Mutating a minibinder against Cmr5

The target is Cmr5, a small bacterial protein associated with type III-B CRISPR systems. The binding site is a mostly helical surface that combines nonpolar patches with polar and positively charged side chains.

Target sequence: MKTRDQVRAERANALVTALKPETLEEYVGELRELPAMVVQSGIGPTLAFFKARSGPVRSTLYDHLSSWVCEIVFAEPKGDLLTLVMANPASKLMRAQEEALSLAAWLRRFAEARDPKARKS

Starting binder, 94 residues: LSLETQKKLLKAVVIFADVYKKFKKAKKKGGDGKDDLKKGYKAAKKYVIKNGVPKKIFKRYMKKFLRMFYDDDDDDDFSKDDIKFLFKLLDDDD

Co-folded model of the target and the binder:
Amino acid sequence: MKTRDQVRAERANALVTALKPETLEEYVGELRELPAMVVQSGIGPTLAFFKARSGPVRSTLYDHLSSWVCEIVFAEPKGDLLTLVMANPASKLMRAQEEALSLAAWLRRFAEARDPKARKS
Amino acid sequence: LSLETQKKLLKAVVIFADVYKKFKKAKKKGGDGKDDLKKGYKAAKKYVIKNGVPKKIFKRYMKKFLRMFYDDDDDDDFSKDDIKFLFKLLDDDD
């Protein structure tokens, strides 16, 4: 039986493996900034910012976080995270934030492992 | 801040973010877009005040949200001048 963290890591590895190699540098950059944005403004405003200032990489990162958190926190694997956060009680906001950051940590580890520039010393 | 207040502020931010998309379309057509930004700000403010959030808390939260746009220099259509216009609206609002 797999732990939640093992399932999270497997999902993150699969998501990163599907990325086009040319997007890895920007994807890692977004992941490196994400924790500070969430600490300063919360998960909700960070997601709203990603949707407002979307691009191929931000949209991909949003979808990666959204699919996981919608499935795990809201039992809605085909839902949209920002929509569900707004439609559900505020108590779910903290849980959604925790799951998003936990997946983001795995996404960063796998993406950095694949990005030659992120591995420079 | 309570989680319920944070959720109300989030809804206000989403109201503004939807108007931001309209602002970008207006800018691409050669418009100024500042009226759209002002309308978006006012709509977000109206929502939070109607729902009992103090104006001071809304202004502080909105400044934090706008800082994310200011720090993100990848969109010429929403310039630092446009963002400074919004900071000015926040500072002058009573």

All structures and binding effects described here come from computation, not measurement.

The binder's helix 1 runs past target A90, M86, P45 and A52. Its helix 3 covers target M37, P45 and F49, and an aspartate-rich loop faces target R53 and R58. Every mutation is in the binder, and each variant is built from and compared with the incumbent, the best design so far.

1. K7L replaces a helix 1 lysine that hydrogen-bonds to the backbone of target M86 and N88 and rests against M86 and A90. The variant ranks better and becomes the incumbent. Leucine keeps the contact with target A90 and gives up the hydrogen bonds. This nonpolar spot probably suits a hydrocarbon side chain better than a charge that must shed water.

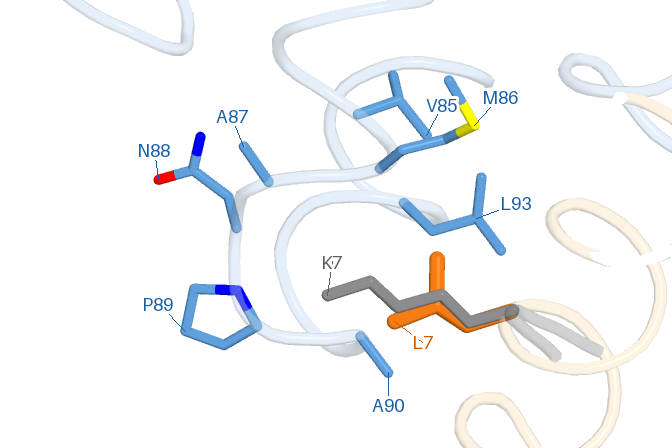
K7L near target M86, N88 and A90, with the old side chain gray, the new one orange and target residues blue. Here and below, any dashes link polar atoms that lie close in one sampled model; the discussion ignores those that don't recur across predictions.

2. Y61Q changes a helix 3 tyrosine that lies against target P45. The result is a predicted gain, and Q61 is carried forward. Glutamine only grazes target S41 and P45, and binder V14 loses touch with target L82. The contacts do not explain the gain, though they suggest the ring is dispensable.

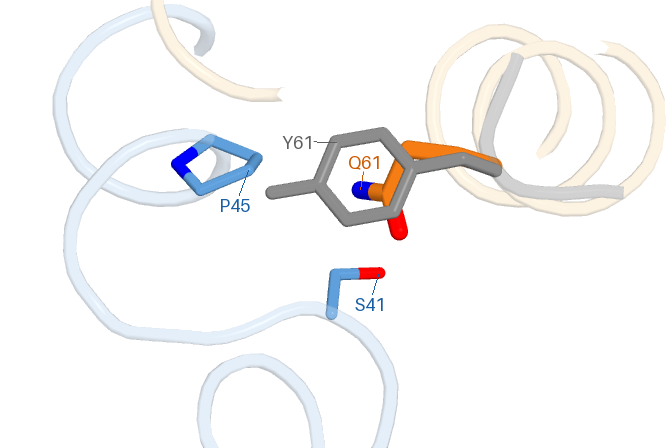
Y61Q beside target S41 and P45.

3. Q61I and D74S come together. Q61 grazes target S41 and P45, while D74, in the loop, leans on target R53. The pair ranks far worse and is dropped. I61 has no lasting contact, and S74 only brushes R53. Binder Y20 gains contact with R53, but binder K64 and F78 lose their hydrogen bonds to target Q40 and R53, and binder M68 leaves target T46. The interface appears to shift, and neither mutation can be blamed alone.

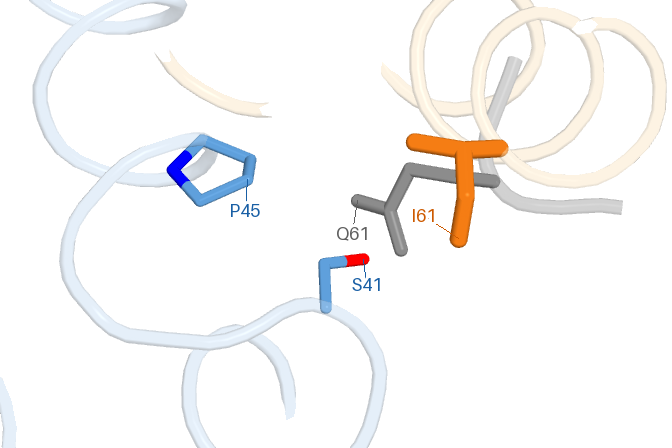
Q61I beside target S41 and P45.

4. D74K reverses the charge of the aspartate lying against target R53. This is predicted to be harmless but brings no gain, so D74 stays. The lysine forms a salt bridge with target E26, and the new partner may make up for the old one.

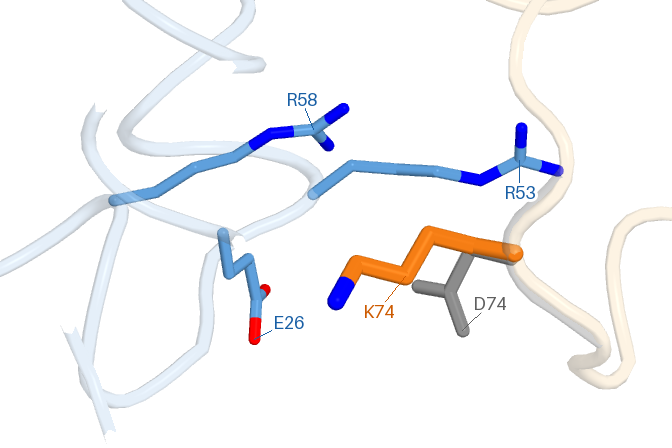
D74K with target E26, R53 and R58.

5. D75N removes the charge from a loop aspartate with no persistent target contact in the incumbent. The predicted loss is large, and the variant is discarded. Its placement on the target is too uncertain to read contacts from. D75 does pair with target R53 in the starting design, so its charge may matter, or it may help shape the loop.

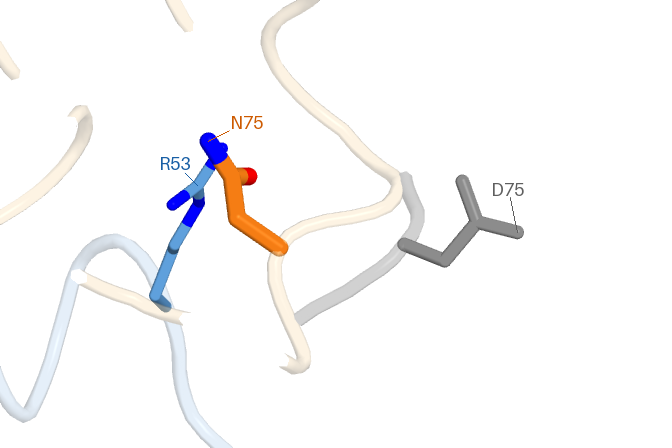
D75N near target R53, with the variant overlaid on the incumbent's pose.

6. K64N shortens a helix 3 lysine that hydrogen-bonds to the backbone of target Q40. It ranks far worse, so K64 remains. Asparagine scarcely reaches target Q40 and S41. Binder L3 and E4 also lose target A90, and binder L10 loses target P45. These distant changes suggest that the whole binder sits differently in this variant.

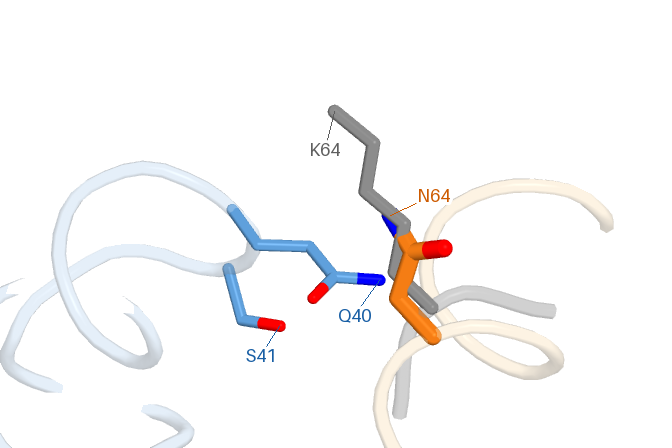
K64N beside target Q40 and S41.

7. A17L and V19H alter two helix 1 residues, neither in regular contact with the target. Together they give a large predicted gain, and both enter the incumbent. L17 reaches target A48 and A52, while binder F65 relinquishes A48. H19 still makes no lasting contact. Leucine plausibly fills the space over the small alanines, but without separate variants the credit belongs to the pair.

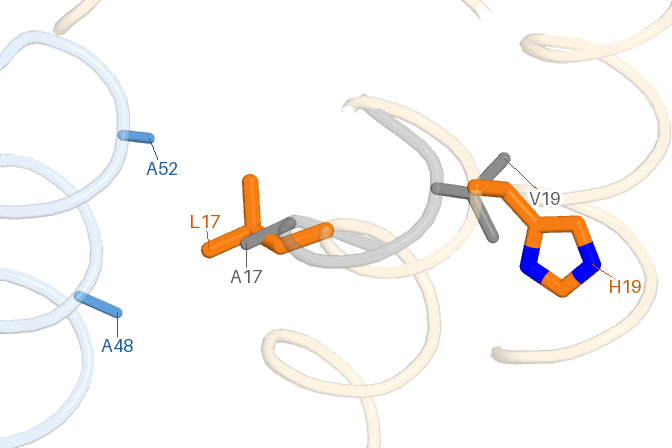
A17L and V19H, with target A48 and A52.

8. L3I swaps a leucine near the start of helix 1, touching target A90 and M94, for its isomer. The ranking is essentially unchanged, and L3 is kept. Isoleucine retains those contacts and adds target L93, while binder Y20 loses target A52. Either shape seems to fit this nonpolar edge.

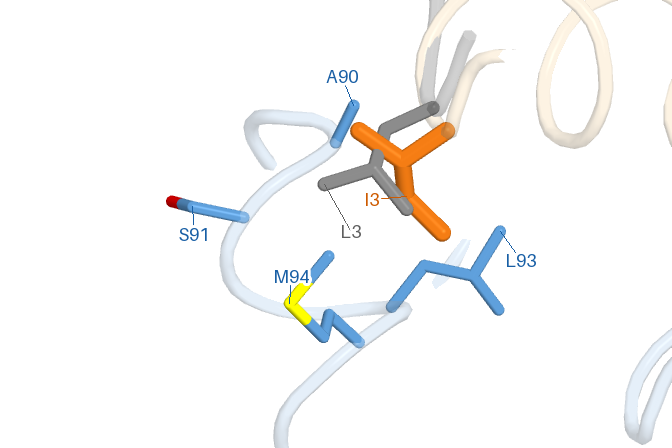
L3I among target A90, S91, L93 and M94.

9. E4R reverses the charge of a helix 1 glutamate resting on target A90. The mutation is predicted to be neutral and is not adopted. Arginine only skims A90, and binder Y20 again loses target A52. With no charged target partner seen here, the sign of the charge probably matters little.

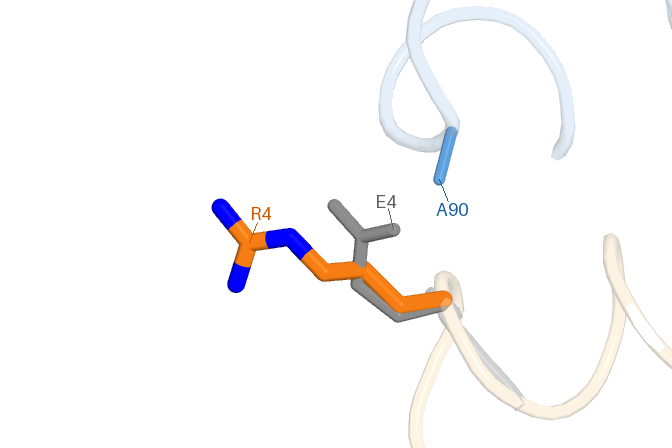
E4R next to target A90.

10. M68E puts an acid in place of a helix 3 methionine nestled against target M37, T46 and F49. It is predicted to be very harmful, and the incumbent stands. Glutamate makes only glancing contact with target M37, Q40, S41 and F49, and binder Y20 loses target A52. The likely cost is trading snug nonpolar packing for a charge with no partner.

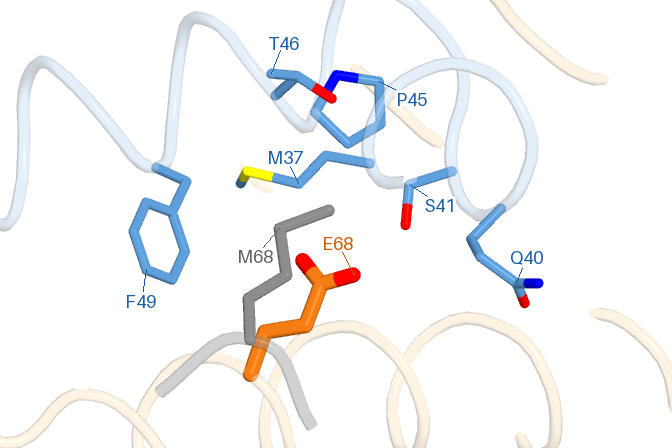
M68E among target M37, Q40, S41, T46 and F49.

11. L17F enlarges the leucine covering target A48 and A52. The variant ranks worse, so leucine stays. Phenylalanine touches the same alanines, and binder M68 gains target P45. A rigid ring may fit this space less comfortably, and the added contact does not rescue it.

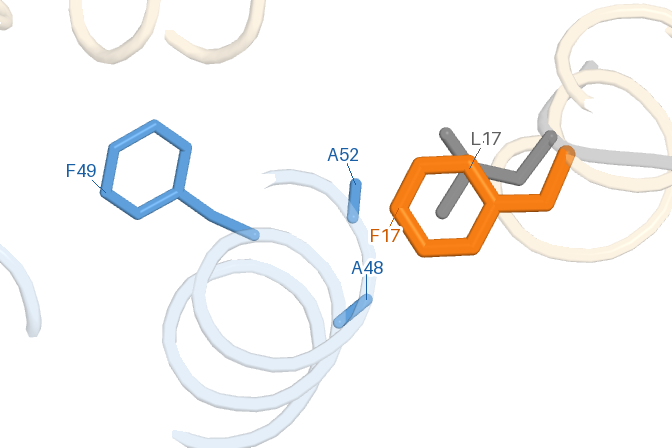
L17F with target A48, F49 and A52.

12. K64E is combined with D73N. K64 hydrogen-bonds to the backbone of target Q40, and the backbone of loop residue D73 does so with target R53. The pair ranks level with the incumbent and is set aside. E64 hydrogen-bonds to Q40 and lies against it, N73 has no stable contact, and binder Y20 loses target A52. Neutral Q40 can apparently partner either charge, although the two mutations could have offsetting effects.

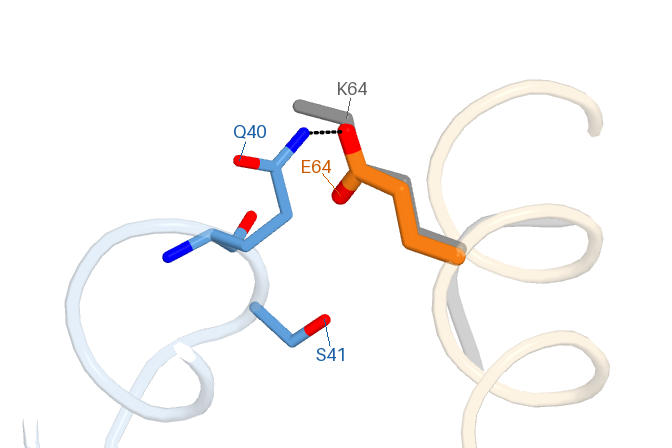
K64E beside target Q40 and S41.

13. K64N is tried again, now alongside L17 and H19, replacing the lysine bonded to the backbone of target Q40. This time it is predicted to be harmless, with no gain to carry forward. Asparagine both hydrogen-bonds to Q40 and rests against it, unlike in variant 6. The intervening helix 1 mutations may steady the pose enough to tolerate a shorter side chain. An outcome can depend on the rest of the sequence.

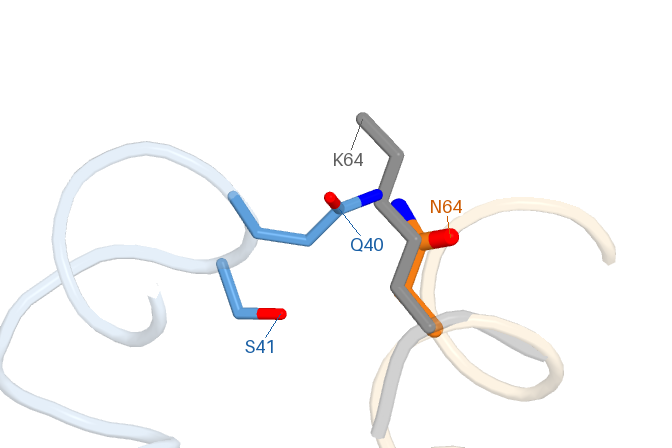
K64N in the later design, beside target Q40 and S41.

14. F69W enlarges a helix 3 ring seated against target F49, A52 and R53. A large predicted loss follows, and F69 is retained. Tryptophan meets the same residues, but binder D75 loses its salt bridge to target R53, present in this incumbent, and binder Y20 loses target A52. The extra bulk may disturb the arrangement around R53. The Y20 change is a weak explanation, since it also occurs in neutral variants.

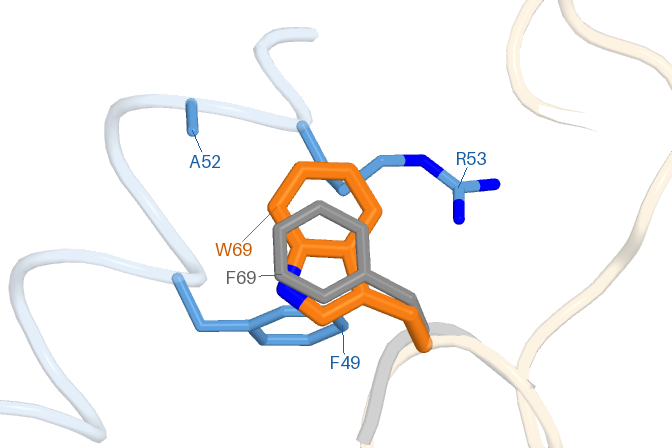
F69W against target F49, A52 and R53.

15. K11F replaces a helix 1 lysine lying along target M86. The ranking hardly moves, and K11 stays. Phenylalanine also touches M86, while binder K64 loses its hydrogen bond to target Q40. The hydrocarbon stem of lysine may already supply the contact this spot needs.

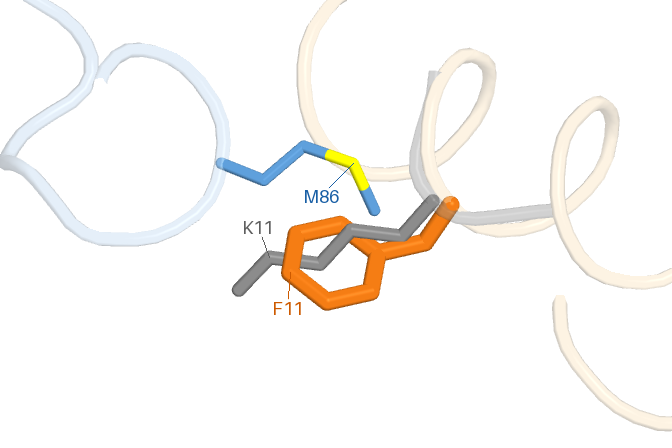
K11F next to target M86.

16. L3K puts a charge on the leucine touching target A90 and M94. It makes no clear predicted difference and is left out. Lysine keeps both contacts and adds target S91. At this edge, its stem can probably lie on the surface while its charged tip stays in water.

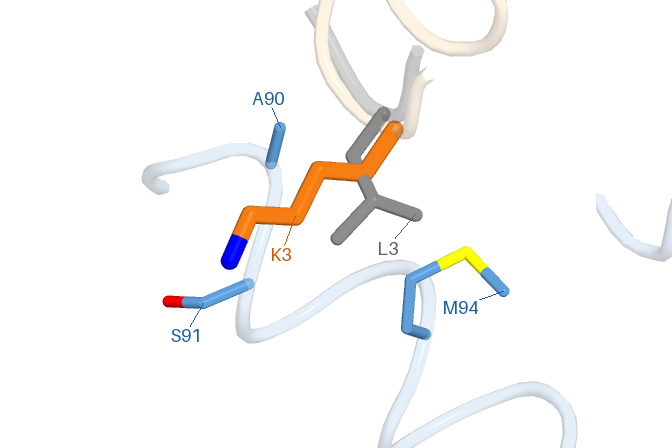
L3K with target A90, S91 and M94.

The best design overall is variant 7, which carries K7L, A17L, V19H and Y61Q. It ranks far better than the start, and its interface is predicted with confidence.

Final sequence: LSLETQLKLLKAVVIFLDHYKKFKKAKKKGGDGKDDLKKGYKAAKKYVIKNGVPKKIFKRQMKKFLRMFYDDDDDDDFSKDDIKFLFKLLDDDD

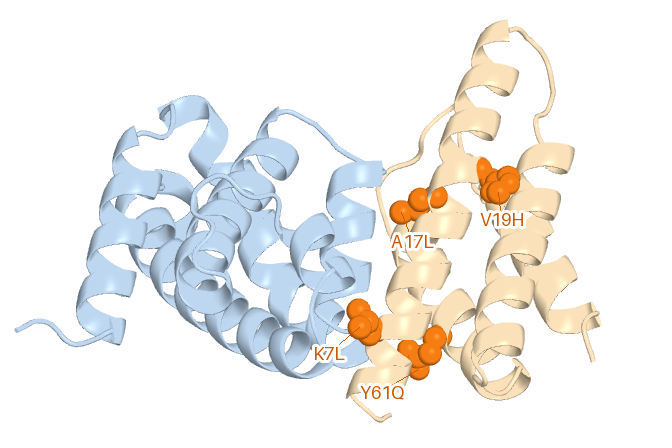
The final complex, with the target pale blue, the binder pale orange and side chains that differ from the start as orange spheres.

Against Cmr5, the predictions favor well-fitted nonpolar side chains beside an acidic loop. On binder helix 1, they favor leucine at 7, against target V85 and A90, and leucine at 17, over target A48 and A52, the latter introduced together with H19. Binder L10 and V14, never mutated, also cover target M86. On helix 3, binder F65, M68 and F69 surround target F49, with methionine preferred to glutamate at 68 and glutamine to tyrosine at 61. In the loop, binder D72 pairs with target R53 and R58, though it was not tested, and D75, which pairs with R53, is best left acidic.

Binder positions 3, 4 and 11 tolerate the substitutions tried, and 74 accepts lysine. Position 64 accepts other polar partners for target Q40, but asparagine only once L17 and H19 are present. The predictions argue against a negative charge at 68, neutralizing D75, combining Q61I with D74S, and adding aromatic bulk at 17 or 69.